# Fitting a minibinder to a bacterial acyl-CoA dehydrogenase

How does a small helical protein grip a surface where oily side chains lie among charged ones? Covering leucine, valine and tryptophan can favor binding, but burying a nearby acid or arginine without a partner costs energy. That is the problem posed by this site on an acyl-CoA dehydrogenase from Burkholderiales.

Target sequence: MPHKRFTTLEQDQLEWISRFADRLRLEQPAFADENRSHEANEIARSLWEQPDWRVLDPHAAAERWIEQQAAH

Starting 82-residue binder: SREEFERAMRFFATAWDFILGAERAARENGSSSGASKEELEAILKEMLKTFNFFRKNGVKSKALLRRFGRLMRHAERLIAAA

A model of the two together, with the target as the first chain:
Amino acid sequence: MPHKRFTTLEQDQLEWISRFADRLRLEQPAFADENRSHEANEIARSLWEQPDWRVLDPHAAAERWIEQQAAH
Amino acid sequence: SREEFERAMRFFATAWDFILGAERAARENGSSSGASKEELEAILKEMLKTFNFFRKNGVKSKALLRRFGRLMRHAERLIAAA
């Protein structure tokens, strides 16, 4: 059994990434493609490393990210 | 108030970043923490105040409150190891 299962921060990261990516794929058809679905996870992983993003509810973070892309 | 909520969120973002850095430093050094016990205790004390603020002000996401609670527990573990 891996000891990493006991680190609360890694569990938080995995759950956050999953929920962010799910919402991004739901709202952005380009990320719903199976060949590109990993891109949503990569975006989420990068954002989770940033304090101001990490603290947000992941669905709200996905909505904010989408808004920022549209506005540039 | 909205201002109080935003301040609390930014504090938790800062506290999270501090604890994450302490955890990563501890992993590099084995059992020793990357932050002093006193620093971790001070941060944890402020986190408890902030957590109670979120509960009082009706944070609807139980998942978010659970995330903050888990972080505070992790800080307690780092203190025990320091």
């Amino acid at each position: 059994m891996p000891h990493k299962r006991f680190t609360t921060l890694e569990q938080d990261q995995l759950e956050w990434i999953s929920r962010f990516a799910d919402r991004l794929r739901l709202e952005q058809p380009a990320f719903a493609d199976e060949n590109r679905s990993h891109e949503a996870n990569e975006i989420a992983r990068s954002l989770w490393e940033q304090p101001d993003w990490r603290v947000l509810d992941p669905h709200a973070a996905a909505e904010r990210w989408i808004e920022q892309q549209a506005a540039h | 108030s909205r201002e109080e909520f935003e301040r609390a969120m930014r504090f938790f973002a800062t506290a999270w970043d501090f604890i994450l850095g302490a955890e990563r430093a501890a992993r590099e050094n084995g059992s020793s923490s990357g932050a002093s016990k006193e620093e971790l205790e001070a941060i944890l004390k402020e986190m408890l105040k902030t957590f109670n603020f979120f509960r009082k002000n009706g944070v609807k996401s139980k998942a978010l409150l659970r995330r903050f609670g888990r972080l505070m527990r992790h800080a307690e573990r780092l203190i025990a190891a320091a």

All structures and binding effects here come from computation, not experiment. The binder meets the target with helices 1 and 3. Each mutant is built from, and compared with, the current lead, which at first is the starting design.

## F12Y

Binder F12, in helix 1, grazes target V55. Can F12Y out-bind the current lead in the model?

No, it is predicted to fall far short, and is dropped. No reliable complex emerges. The added hydroxyl may be hard to accommodate in this version of the interface.

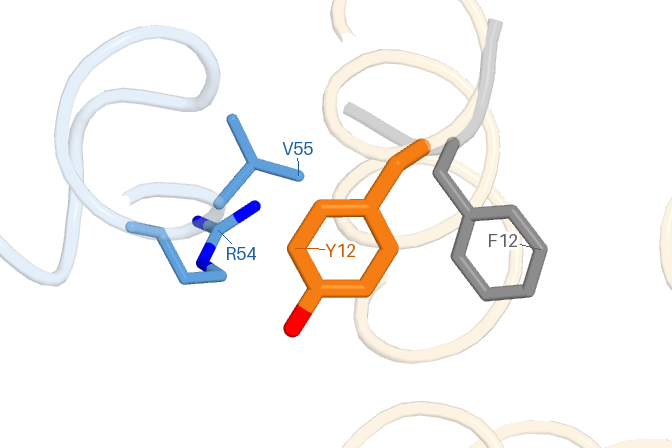
F12Y overlaid on the lead's pose near target R54 and V55, with the old side chain gray, the new one orange and target residues blue. Each close-up shows one of several predicted models, with close polar atoms joined by dashes; some don't hold up in repeat predictions, and the text doesn't count them.

## R10E and R27F

In helix 1, binder R10 has no lasting contact, while R27 hydrogen-bonds to target T7 and forms a salt bridge with target E10. Do R10E and R27F help or harm predicted binding?

They harm it badly and are discarded. With no dependable pose, blame cannot be divided, though phenylalanine cannot reproduce R27's polar bonds.

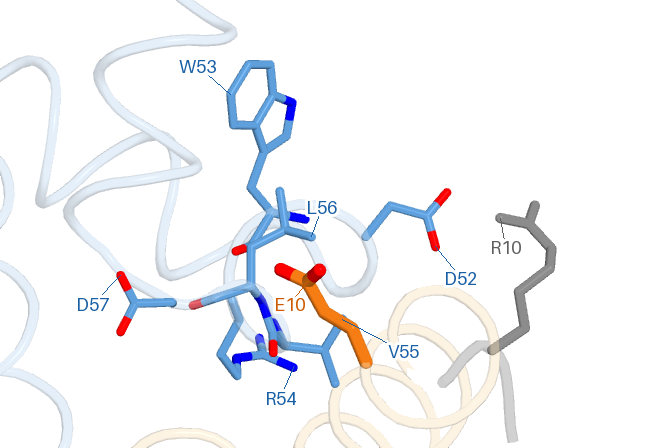
R10E overlaid on the lead's pose beside target residues D52 to D57.

## L20S

Binder L20, in helix 1, rests against target L9 and W48. Will L20S let the modelled binder engage more strongly?

No, far less strongly by prediction, so leucine stays. The mutant finds no convincing pose, perhaps because this arrangement relies on leucine to cover that hydrophobic patch.

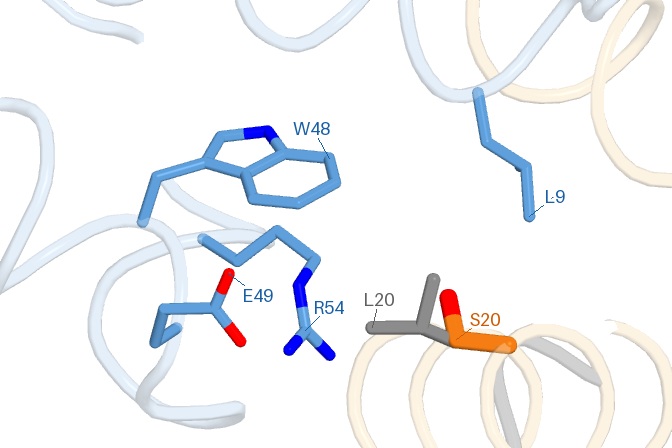
L20S overlaid on the lead's pose near target L9, W48, E49 and R54.

## M9A and K37R

Binder M9, in helix 1, lies against target V55; K37, in helix 2, has no steady contact. Should we expect M9A with K37R to boost binding?

Yes, a boost is predicted, and both are kept. The pose shifts: A9 meets target P51 and V55, while R37 stays uninvolved. Binder F5 gains V55 and R10 gains P51, although A13, W16 and D17 give up contacts and E6 approaches target D52. A smaller residue 9 plausibly lets the helix reseat, but neither replacement is tested alone.

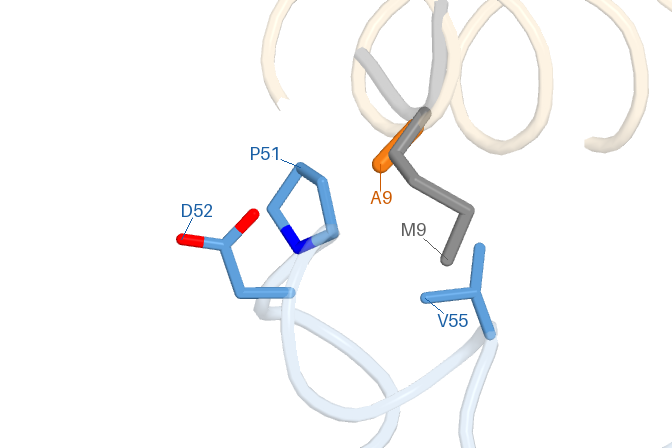
M9A near target P51, D52 and V55, with the old binder overlaid on the new pose.

## R27F

Binder R27 now forms a salt bridge with target E10. Is predicted binding preserved with R27F alone?

No, it is reduced, and the lead stands. F27 leans on target R5, while binder H74 loses hold of target T7 and T8. The ring's new contact apparently cannot repay the lost polar bonds.

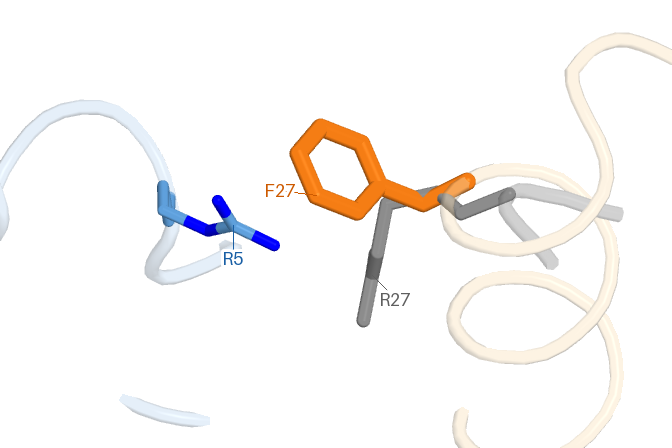
R27F beside target R5, with the old binder overlaid on the new pose.

## E6R

Binder E6, in helix 1, sits close to target D52, another acid. Can E6R out-bind the current lead in the model?

Yes, it is predicted to, and becomes the lead. R6 only brushes D52, and binder R67 gains a hydrogen bond to the target L56 backbone. Relief of charge repulsion is the likely benefit.

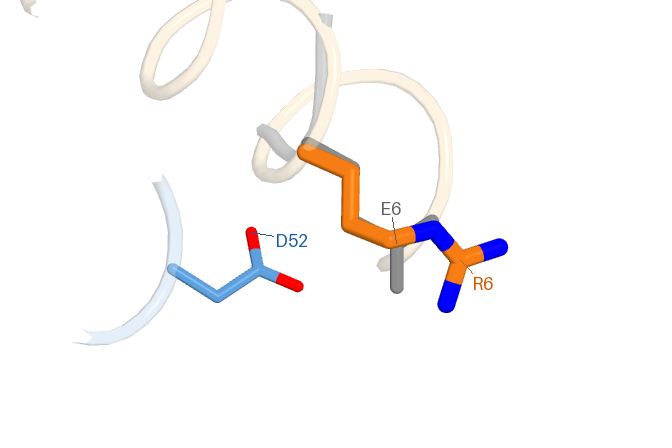
E6R beside target D52.

## R24Y

Binder R24, in helix 1, forms a salt bridge with target E10. Does R24Y help or harm predicted binding?

It does great harm and is dropped. Y24 touches and hydrogen-bonds to E10, but binder R27 loses its own bridge to that acid, and L20 its contact. Binder R67 gains a bridge to target D12, while S61 releases target D57. A neutral hydroxyl seems a poor substitute for positive charge at E10.

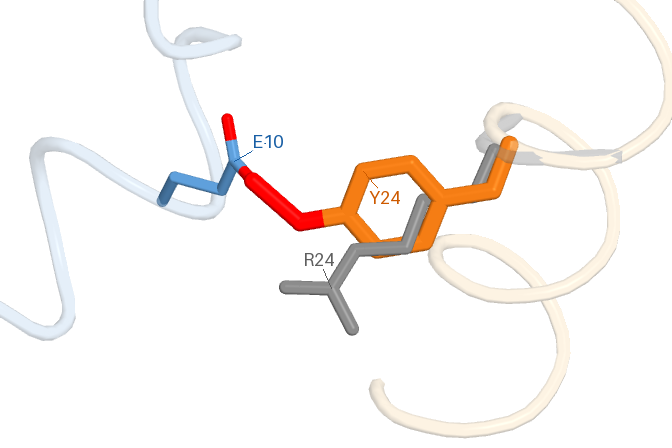
R24Y beside target E10.

## R77W

Binder R77, in helix 3, lies against target F6. Will R77W let the modelled binder engage more strongly?

No, about as strongly by prediction, so the lead is unchanged. W77 makes no lasting contact, suggesting that the touch on F6 contributes little.

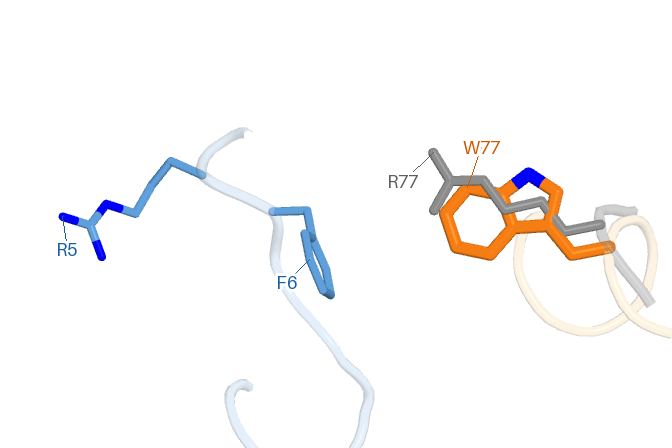
R77W near target R5 and F6.

## F12L and R67E

Binder F12 now rests on target R54 and V55, and R67, in helix 3, hydrogen-bonds to the backbone of target R54 and L56. Should we expect F12L with R67E to boost binding?

No, a steep decline is predicted, with no reliable pose, and both are discarded. Glutamate cannot donate those hydrogen bonds and may repel target D12, but the smaller residue 12 could also contribute.

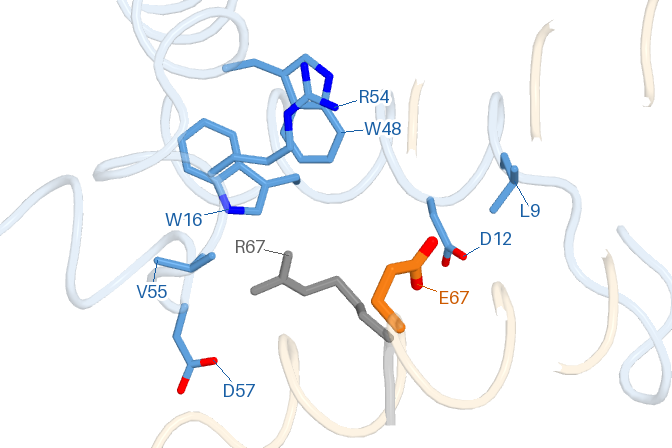
R67E overlaid on the lead's pose near target D12, W48, R54 and D57.

## F5Y

Binder F5, in helix 1, contacts target V55. Is predicted binding preserved with F5Y?

Yes, essentially, though the lead stays as it is. Y5 still meets V55, so either ring seems adequate. Binder S61 and R67 lose hydrogen bonds to target D57 and L56, respectively, at no evident net cost.

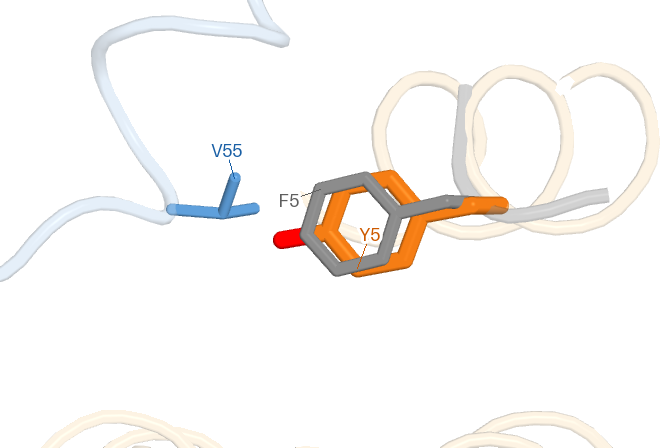
F5Y beside target V55.

## A63S

Binder A63, in helix 3, lightly touches target D57. Can A63S out-bind the current lead in the model?

Yes, it comes out ahead in prediction and is carried forward. S63 settles against D57, while binder S61 loses its hydrogen bond there. A small polar residue may suit the acid, though these contacts do not fully explain the gain.

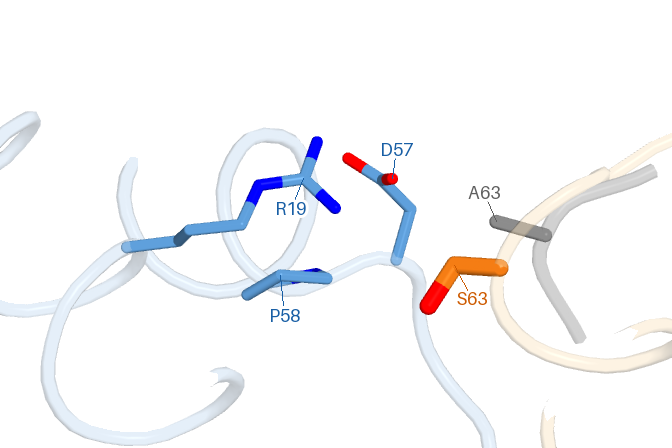
A63S near target R19, D57 and P58.

## W16V and R77G

Binder W16, in helix 1, covers target L9 and W48, and R77 touches target F6. Do W16V and R77G help or harm predicted binding?

They harm it severely, leaving no credible pose, and are dropped. Since R77's contact seems dispensable, losing the broad tryptophan ring is a plausible cause, but glycine could also weaken helix 3.

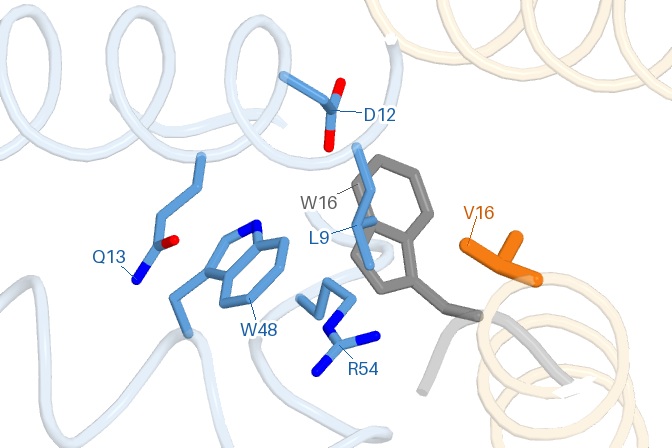
W16V near target L9, D12, Q13, W48 and R54.

## R27F with S63 present

Binder R27 still pairs with target E10. Will R27F let this lead engage more strongly in the model?

No, less strongly by prediction, so arginine stays. F27 finds no steady partner. Binder E23 gains target T7, but R70 and H74 lose it, and S63 leaves target D57. Losing arginine's polar bonding may loosen the wider interface.

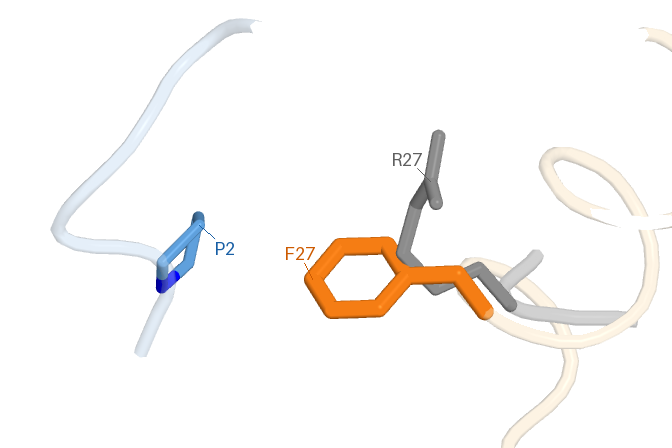
R27F near target P2, with the old binder overlaid on the new pose.

## L71W and H74M

In helix 3, binder L71 contacts target L9, while H74 touches target F6, T8 and L9 and hydrogen-bonds to the T7 backbone. Should we expect L71W with H74M to boost binding?

No, expect a large decline, with no dependable pose; neither is kept. Tryptophan may crowd L9, and methionine gives up the hydrogen bond, but their effects cannot be separated.

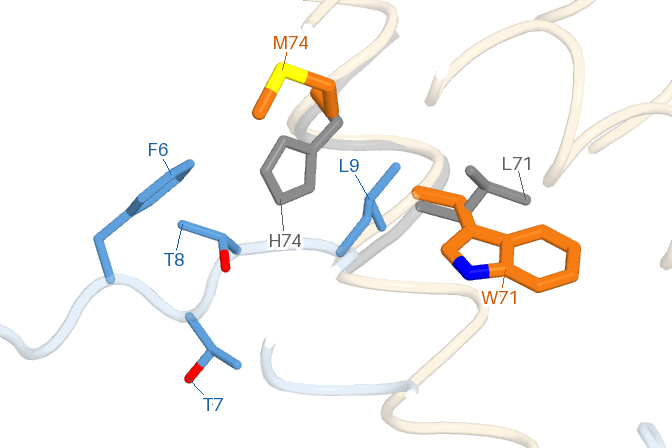
L71W and H74M overlaid on the lead's pose beside target F6, T7, T8 and L9.

## F12Y and L20S

Binder F12 lies against target R54 and V55, and L20 against target L9 and E10. Is predicted binding preserved with F12Y and L20S together?

It is preserved and improved, and both are kept. Y12 retains R54, and S20 retains L9. Binder E23 and R27 gain target T7, and R67 gains target D12. Meanwhile, binder R27 loses its bridge to target E10, S63 loses D57, and R70 loses T7.

Each replacement alone was strongly disfavored in the starting design. The shifted pose may accommodate them, or they may compensate for each other; these mutants cannot tell us which.

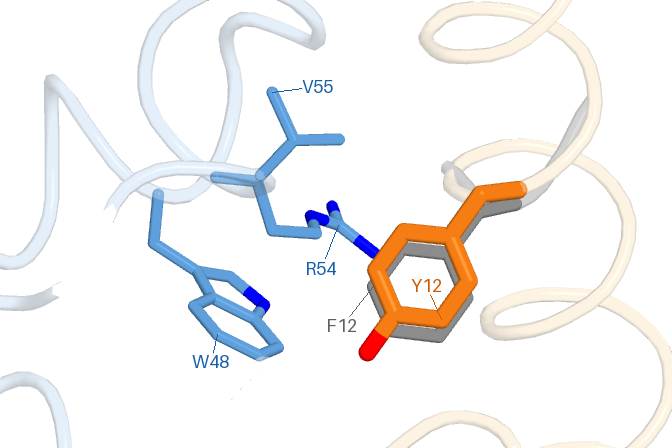
F12Y near target W48, R54 and V55.

## I19L and R27F

Binder I19, in helix 1, grazes target L9, while R27 touches target T7 and hydrogen-bonds to the target R5 backbone. Can I19L with R27F out-bind the current lead in the model?

No, the pair is predicted to fall far short and is discarded. No reliable complex forms. Phenylalanine cannot supply that hydrogen bond, though I19L may share the blame.

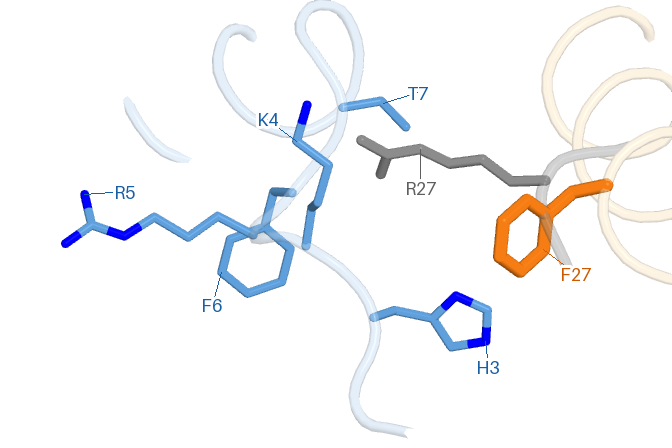
R27F overlaid on the lead's pose beside target residues H3 to T7.

## I19L

Binder I19 has only that glancing contact with target L9. Does I19L alone help or harm predicted binding?

It harms it, though less than the pair does, and isoleucine stays. L19 also just skims L9, and binder R66 now approaches the like-charged target R19. That repulsion or altered packing within the binder might matter, but the contacts leave the cause unclear.

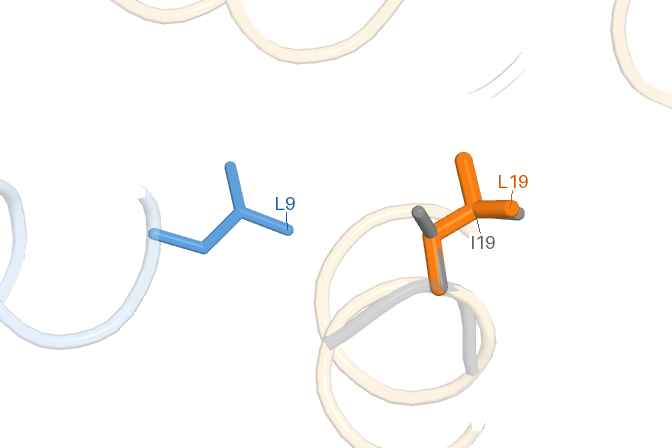
I19L beside target L9.

## What this target wants from a binder

The best design carries E6R, M9A, F12Y, L20S, K37R and A63S, and is predicted to bind far better than the start.

Final sequence: SREEFRRAARFYATAWDFISGAERAARENGSSSGASREELEAILKEMLKTFNFFRKNGVKSKSLLRRFGRLMRHAERLIAAA

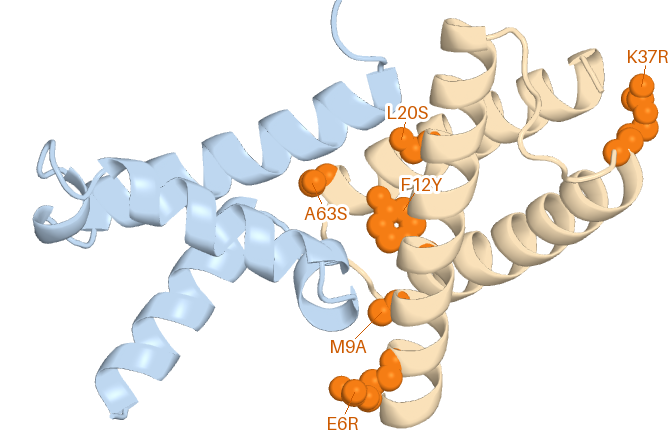
The final complex, with the target pale blue, the binder pale orange and side chains that differ from the start as orange spheres.

The predictions favor a hydrophobic center edged with positive charge. Binder W16 spreads its large ring over target L9, E10, Q13 and W48, with L71 and H74 also covering L9. Small alanines at binder positions 9 and 13 fit against target P51, and binder L64 meets target V55.

Around this center, the models favor arginine. Binder R6, R24 and R70 end up bridging to target D52, E10 and D12, respectively, while R27 and R67 donate hydrogen bonds to the target backbone. Binder D17 supplies the opposite charge for target R54. Serine is favored over alanine at binder position 63, although its contact with target D57 does not persist.

The predictions argue against an acid facing target D52, rings in place of binder R24 or R27, and leucine at binder position 19. Shrinking binder W16, reversing R67's charge or replacing L71 and H74 looks risky, on evidence from paired replacements only. Binder Y12 and S20 are favored only as tested, together in the later interface, so a side chain's predicted value has to be judged with its neighbors and the pose.